Side-chain requirements of a minibinder against a transcription regulator

The starting design is a minibinder of 94 residues that lays its second helix across a transcription regulator.

Target sequence: MSTDGTSDLLDLLGEARNREILAATSRETLSAKELSEECDVALSTIYRRVDEMVEHDLLVERTRIESDGSHHSVFDANVDRVGVDVGDGTIEVSLHVREDAAERFSRIWSHIRGT

Starting binder sequence: MRTYTIETPEGNIYTVETEVDYKEGTLNMRLLKNGKPVTKIEEYLIDGTVTVEELESNFLPFPDSEKDKLRLLDFLLDILEYVYKQIKAERAAQ

This is the structural model for those sequences.
């Protein structure tokens, strides 16, 4: 039984700042700078928190590409639901992914074809 | 031709070269790993059916780890979303 990964995920969700970041990225795709401004938190703190949240699949790191070809990292909430199951001597945390890679690809490609 | 470069958590550098040919209706893509081409130019018909499995088979054998594969896949999808915006803008200008 591995409770370390479950405990890390629950600890992350237990932090108000992390929940604020998750909520903000559920509404729009945001850069670390945008998150720093929206949450009023130092940029270095944002990078540390988003890196940890991406490691645990709460956020997904994406790339925003500008019209001049430049690009930078942005973040989206990866999940729309977190489930916690308690039973048989264990606690299990499940993440419901909002849109997996196959769904995202299909949506993007259908838009390319439809034009 | 446009190029997009990402450094992954393992320190590998991937460059994706793209070109949209509106006359021929094609999207061409090529992958470089650490500055060296690892694929031929892969051609996709813009009006054709392409699957995520095809994209994965063409590009994802070259990252050495699961983390790199996932990051590269997300990067490819971001590039494709940008390509959509370019095509949409081009057609709106006509």

On one side, binder Arg71, Phe75, Asp78 and Tyr82 follow the target strand from Glu61 to Glu66, while binder Tyr4 and Thr5 meet target His71. On the other, binder Val50, Val52, Leu55, Leu77 and Leu80 gather around Phe105 on a target helix. All structures and binding effects here are computed rather than measured, and may be mistaken. Each design is made from, and compared with, the best one so far, called the parent.

1. L45P+L80M changes binder Leu45, which has no steady target contact, and Leu80, which rests on target Phe105. The pair yields a tighter predicted binder and becomes the parent. Neither new residue holds a steady contact. Binder Tyr84 trades target His111 for Trp109, and binder Glu81 loses its salt bridge to target Arg107, but these shifts do not clearly explain the gain.

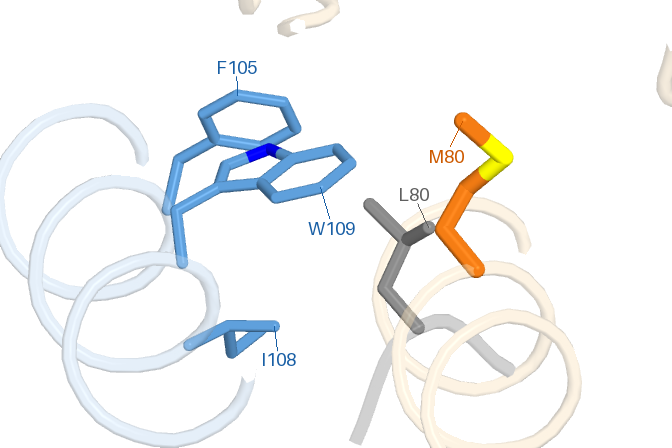
L80M beside target Phe105, Ile108 and Trp109, with the old side chain gray, the new one orange and target residues blue. The close-ups each come from a single predicted structure, whose polar contacts are dashed; the discussion ignores those that don't recur across predictions.

2. V52F+K69H+R71K+Y82E replaces binder Val52, now against target Ala102; Lys69, without a steady partner; Arg71, which forms a salt bridge with target Glu61 and a hydrogen bond with Thr63; and Tyr82, against target Ile65. If these swaps are introduced, binding is expected to weaken sharply. The binder cannot be placed reliably, and no single swap can be blamed.

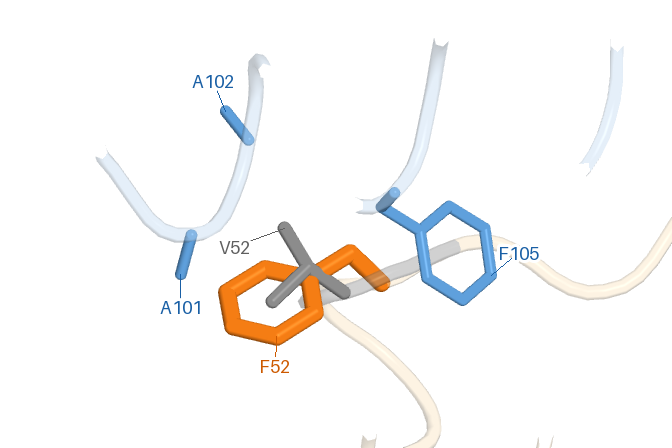
V52F overlaid on the parent's pose, with target Ala101, Ala102 and Phe105.

3. T5L+V50L alters binder Thr5, which makes a backbone hydrogen bond to target His71, and loop residue Val50, which lies against target Phe105 and Trp109. With both, predicted binding comes out far weaker than for the parent. No dependable arrangement emerges. Leucine may crowd the loop or suit the strand less well than threonine.

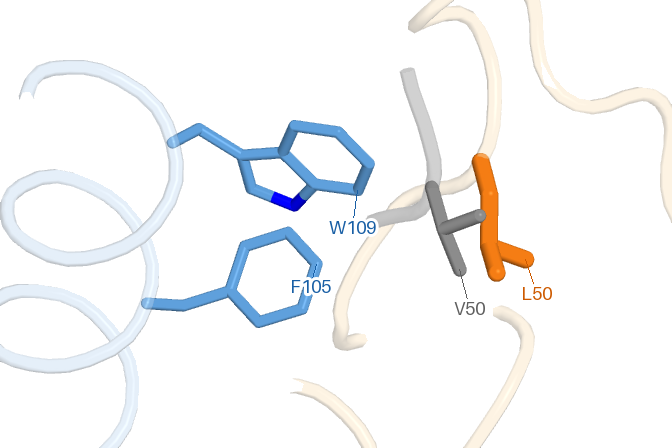
V50L overlaid on the parent's pose, with target Phe105 and Trp109.

4. R71K+Y82E changes the binder arginine that holds target Glu61 and Thr63, and the tyrosine covering target Ile65. The pair yields a looser predicted binder, of uncertain placement. Lysine may fail to reproduce arginine's hydrogen bonds, and glutamate is probably a poor cover for isoleucine, but the effects are not separated.

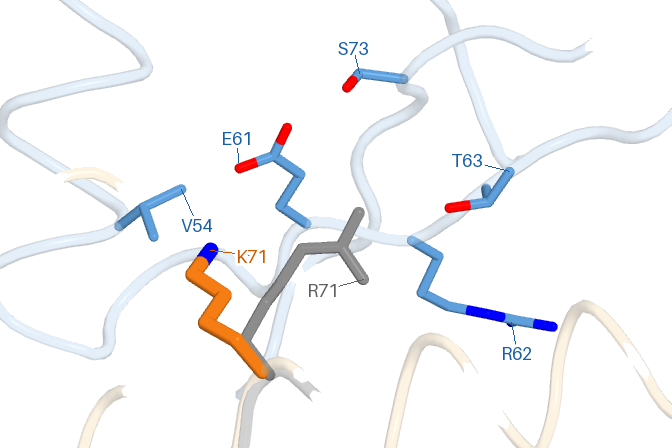
R71K overlaid on the parent's pose, with target Val54, Glu61, Arg62, Thr63 and Ser73.

5. F75M replaces the ring on the binder's second helix that rests on target Thr63. If it is introduced, predicted binding weakens greatly. The complex has no trustworthy geometry, though a flexible chain plausibly substitutes poorly for a flat, rigid ring.

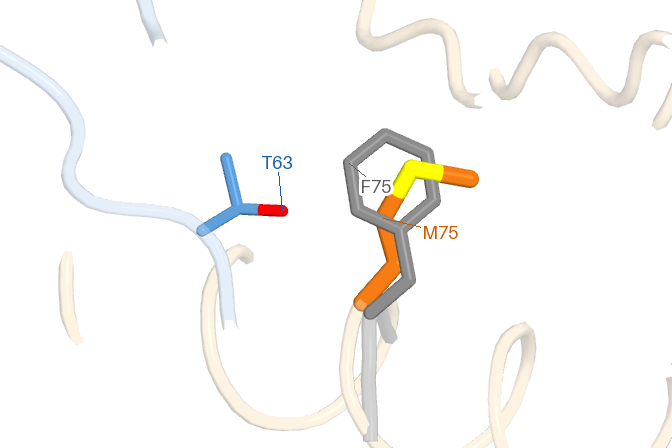
F75M overlaid on the parent's pose, with target Thr63.

6. V52F alone enlarges the residue on the binder's first helix that touches target Ala102. With it, computed binding comes out far stronger, and the swap is kept. Binder Phe52 spans target Ala101, Ala102 and Phe105, probably burying more nonpolar surface. Binder Gly48 and Met80 gain contacts with target Trp109, although binder Val50 loses its backbone hydrogen bond there. The loss in design 2 thus seems to depend on the accompanying swaps.

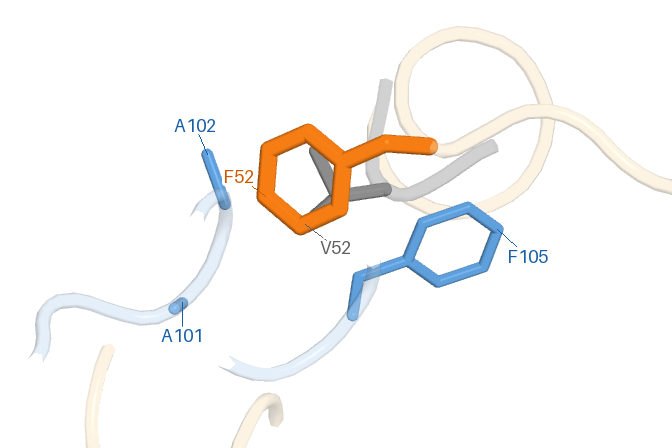
V52F with target Ala101, Ala102 and Phe105.

7. F75L puts leucine in place of the binder ring lying on target Thr63. It yields a much looser predicted binder, with no reliable placement. As with methionine, hydrophobicity alone appears insufficient here.

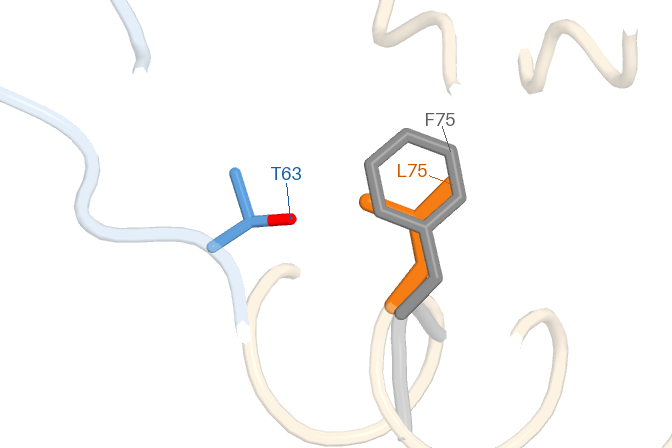
F75L overlaid on the parent's pose, with target Thr63.

8. D74N neutralizes an aspartate on the binder's second helix that forms a salt bridge and a backbone hydrogen bond with target Arg104. If it is introduced, modelled binding improves, and this design becomes the parent. Binder Asn74 only grazes target Val60, Glu61 and Arg104, so the contacts do not explain the gain. Reduced repulsion from target Glu61 is one possibility.

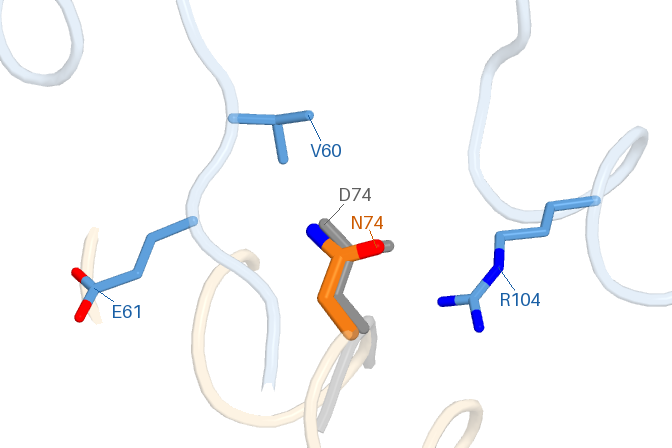
D74N with target Val60, Glu61 and Arg104.

9. K67R+R71H changes binder Lys67, which pairs with target Asp57 and bonds to the Glu55 backbone, and binder Arg71, the partner of target Glu61 and Thr63. With these swaps, predicted binding comes out weaker. Binder Arg67 keeps the salt bridge, but the new histidine only brushes target Val54 and Glu61. Losing the long, charged side chain at position 71 is the likelier cause.

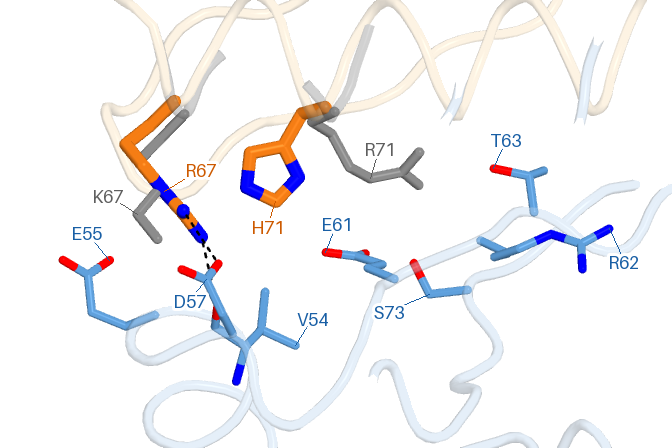
K67R+R71H with target Val54, Glu55, Asp57, Glu61, Arg62, Thr63 and Ser73.

10. F75V shortens the binder side chain that covers target Thr63. Applied to this parent, it yields a looser predicted binder. Valine scarcely reaches the threonine, consistent with a need for phenylalanine's broad face.

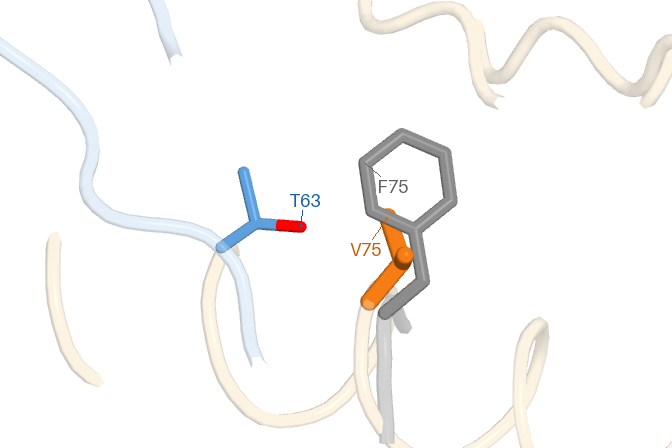
F75V with target Thr63.

11. L77M alters a leucine on the binder's second helix, seated among target Ala101, Arg104 and Phe105. If it is introduced, binding is expected to stay about the same, and the parent is retained. Methionine keeps those contacts and adds target Ile108, its reach perhaps offset by the cost of ordering a flexible chain.

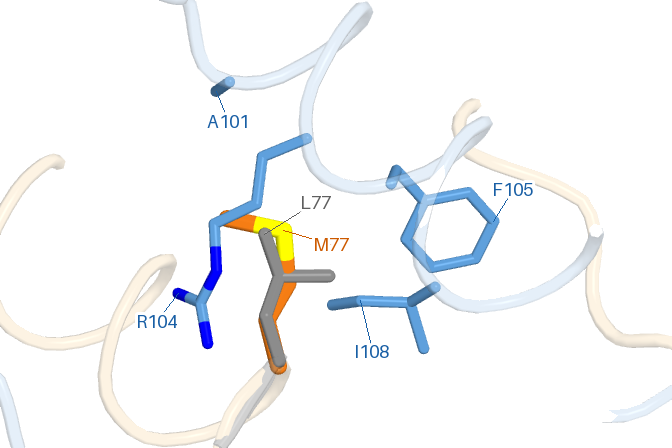
L77M with target Ala101, Arg104, Phe105 and Ile108.

12. R2M+T49E+K67R+Y84A changes binder Arg2, which skims target Ser67 and Gly69; Thr49, without a steady partner; Lys67, bonded to target Glu55 and Asp57; and Tyr84, against target Trp109 and Ile112. With this set, predicted binding comes out stronger, and all four are carried forward. Binder Glu49 forms a salt bridge with target Arg113, binder Ala84 meets target His111, and binder Met2 and Arg67 make only glancing contact. Binder Tyr44 and Ile46 now cover target Trp109 and Ile112. The charge pair or the repacking may help, but no swap is isolated.

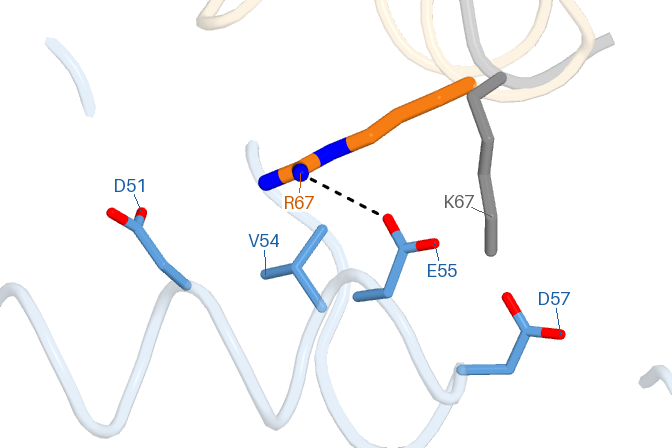
K67R with target Asp51, Val54, Glu55 and Asp57.

13. R71E+F75H reverses the binder charge facing target Glu61 and makes the ring on target Thr63 smaller and polar. The pair yields a far looser predicted binder. Neither new residue keeps a steady contact, and binder Thr5 loses its bond to target His71. Charge repulsion and lost packing probably loosen the hold on the target's strands.

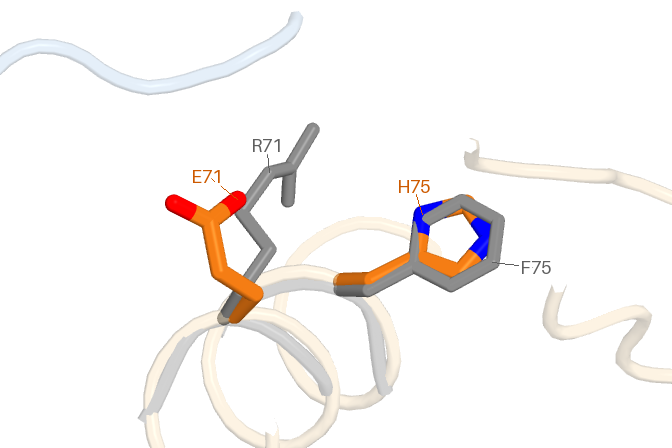
R71E+F75H, with the parent overlaid on the new pose and no target residue near enough to draw.

14. G48I+F52W+L77Y+I79F enlarges binder Gly48, backbone-bonded to target Trp109; Phe52 and Leu77, both against target Phe105 and its neighbours; and Ile79, on target Ile65. If these are introduced, computed binding weakens severely. No credible complex results. Overcrowding is plausible, though its source cannot be located.

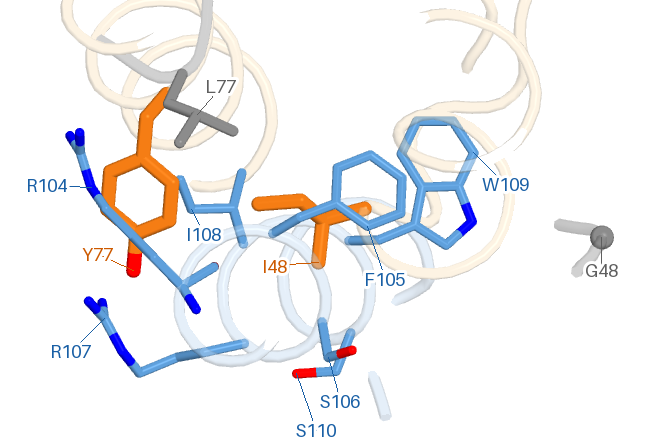
G48I+L77Y overlaid on the parent's pose, with target Arg104 through Ser110.

15. T5S+D47E changes binder Thr5, backbone-bonded to target His71, and loop residue Asp47, which hardly reaches target Arg113. With both, predicted binding comes out about equal to the parent's, and neither is kept. Both contacts persist as before, presumably because a backbone bond needs no methyl group and the acid remains peripheral.

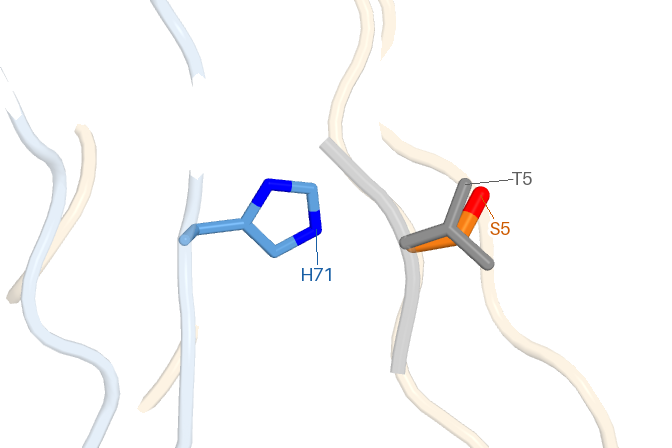
T5S with target His71.

16. Y4Q+R67M+R71S+L77A replaces binder Tyr4, on target Ile65 and His71; Arg67, near target Val54; Arg71, on target Glu61 and Thr63; and Leu77, on target Arg104, Phe105 and Ile108. The set yields a much looser predicted binder whose position is unresolved. Removing contacts from both sides of the interface at once is the likely reason.

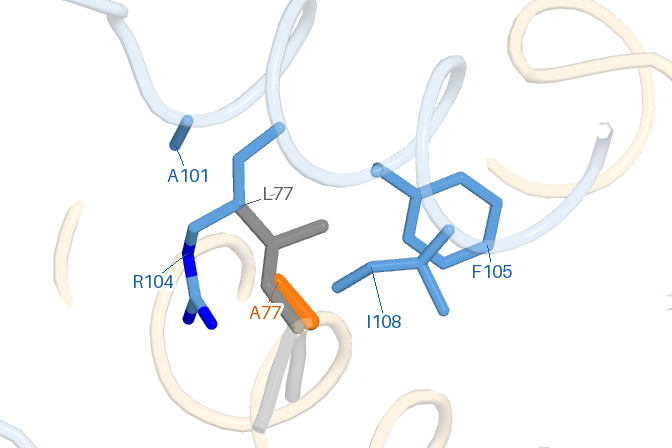
L77A with target Ala101, Arg104, Phe105 and Ile108.

17. L27Y+E49D+R67Y+L70F changes binder Leu27, lightly touching target Trp109 and Ile112; Glu49, paired with target Arg113; Arg67, grazing target Asp51, Val54 and Glu55; and Leu70, without a steady partner. If they are introduced, binding is expected to weaken. Binder Asp49 keeps the salt bridge, while the new rings make little or no target contact. The contacts leave the loss unexplained.

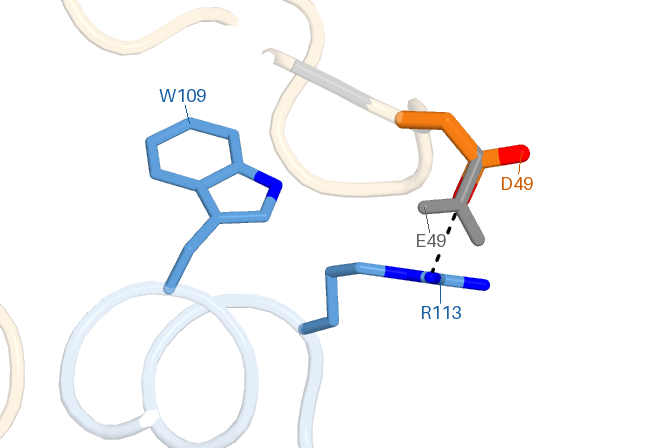
E49D with target Trp109 and Arg113.

18. Y82W enlarges the binder ring that lies on target Ile65 and bonds to the Glu66 backbone. With it, modelled binding comes out about equal, so the parent stands. Tryptophan spreads over target Ile65, Glu66 and Ser67 without the hydrogen bond, apparently an even trade.

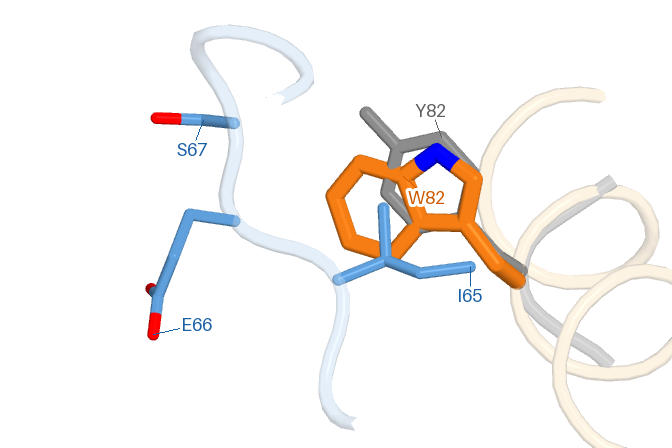
Y82W with target Ile65, Glu66 and Ser67.

19. D78H replaces the binder aspartate that bridges target Arg62 and Arg104 and bonds to the Thr63 backbone. It yields a far looser predicted binder that cannot be positioned with confidence. A bulkier, mostly neutral histidine probably cannot hold the two arginines as a carboxylate does.

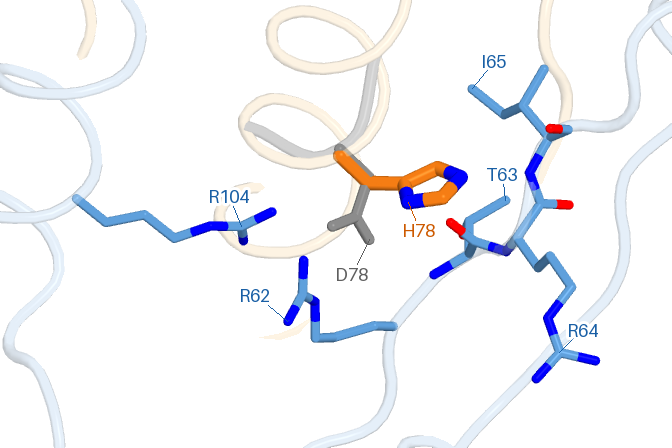
D78H overlaid on the parent's pose, with target Arg62, Thr63, Arg64, Ile65 and Arg104.

The best of the series is design 12, which carries R2M+L45P+T49E+V52F+K67R+D74N+L80M+Y84A and is predicted to bind far more strongly than the start, through a confidently modelled interface.

Final binder sequence: MMTYTIETPEGNIYTVETEVDYKEGTLNMRLLKNGKPVTKIEEYPIDGEVTFEELESNFLPFPDSERDKLRLLNFLLDIMEYVAKQIKAERAAQ

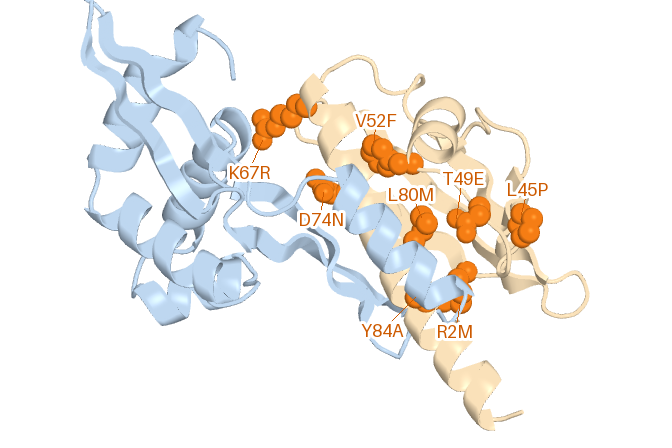
The final complex, with the target pale blue, the binder pale orange and side chains that differ from the start as orange spheres.

The predictions favor a binder that covers the target helix around Phe105, Ile108 and Trp109 with nonpolar side chains. Phenylalanine at binder position 52 gives the clearest single gain, alongside Val50 and either leucine or methionine at 77. Met80, and a Glu49 facing target Arg113, belong to favorable combinations, although their separate worth is unknown.

Along the target strand, the predictions favor binder Phe75 over target Thr63, binder Asp78 between target Arg62 and Arg104, and tyrosine or tryptophan at binder position 82 over target Ile65. Neutral asparagine is preferred to aspartate at 74. Binder Arg71 appears to suit target Glu61, though it is only ever replaced alongside other swaps. The changes to avoid are aliphatic residues at binder position 75, histidine at 78, combinations that remove Arg71, and enlarging several closely packed residues at once.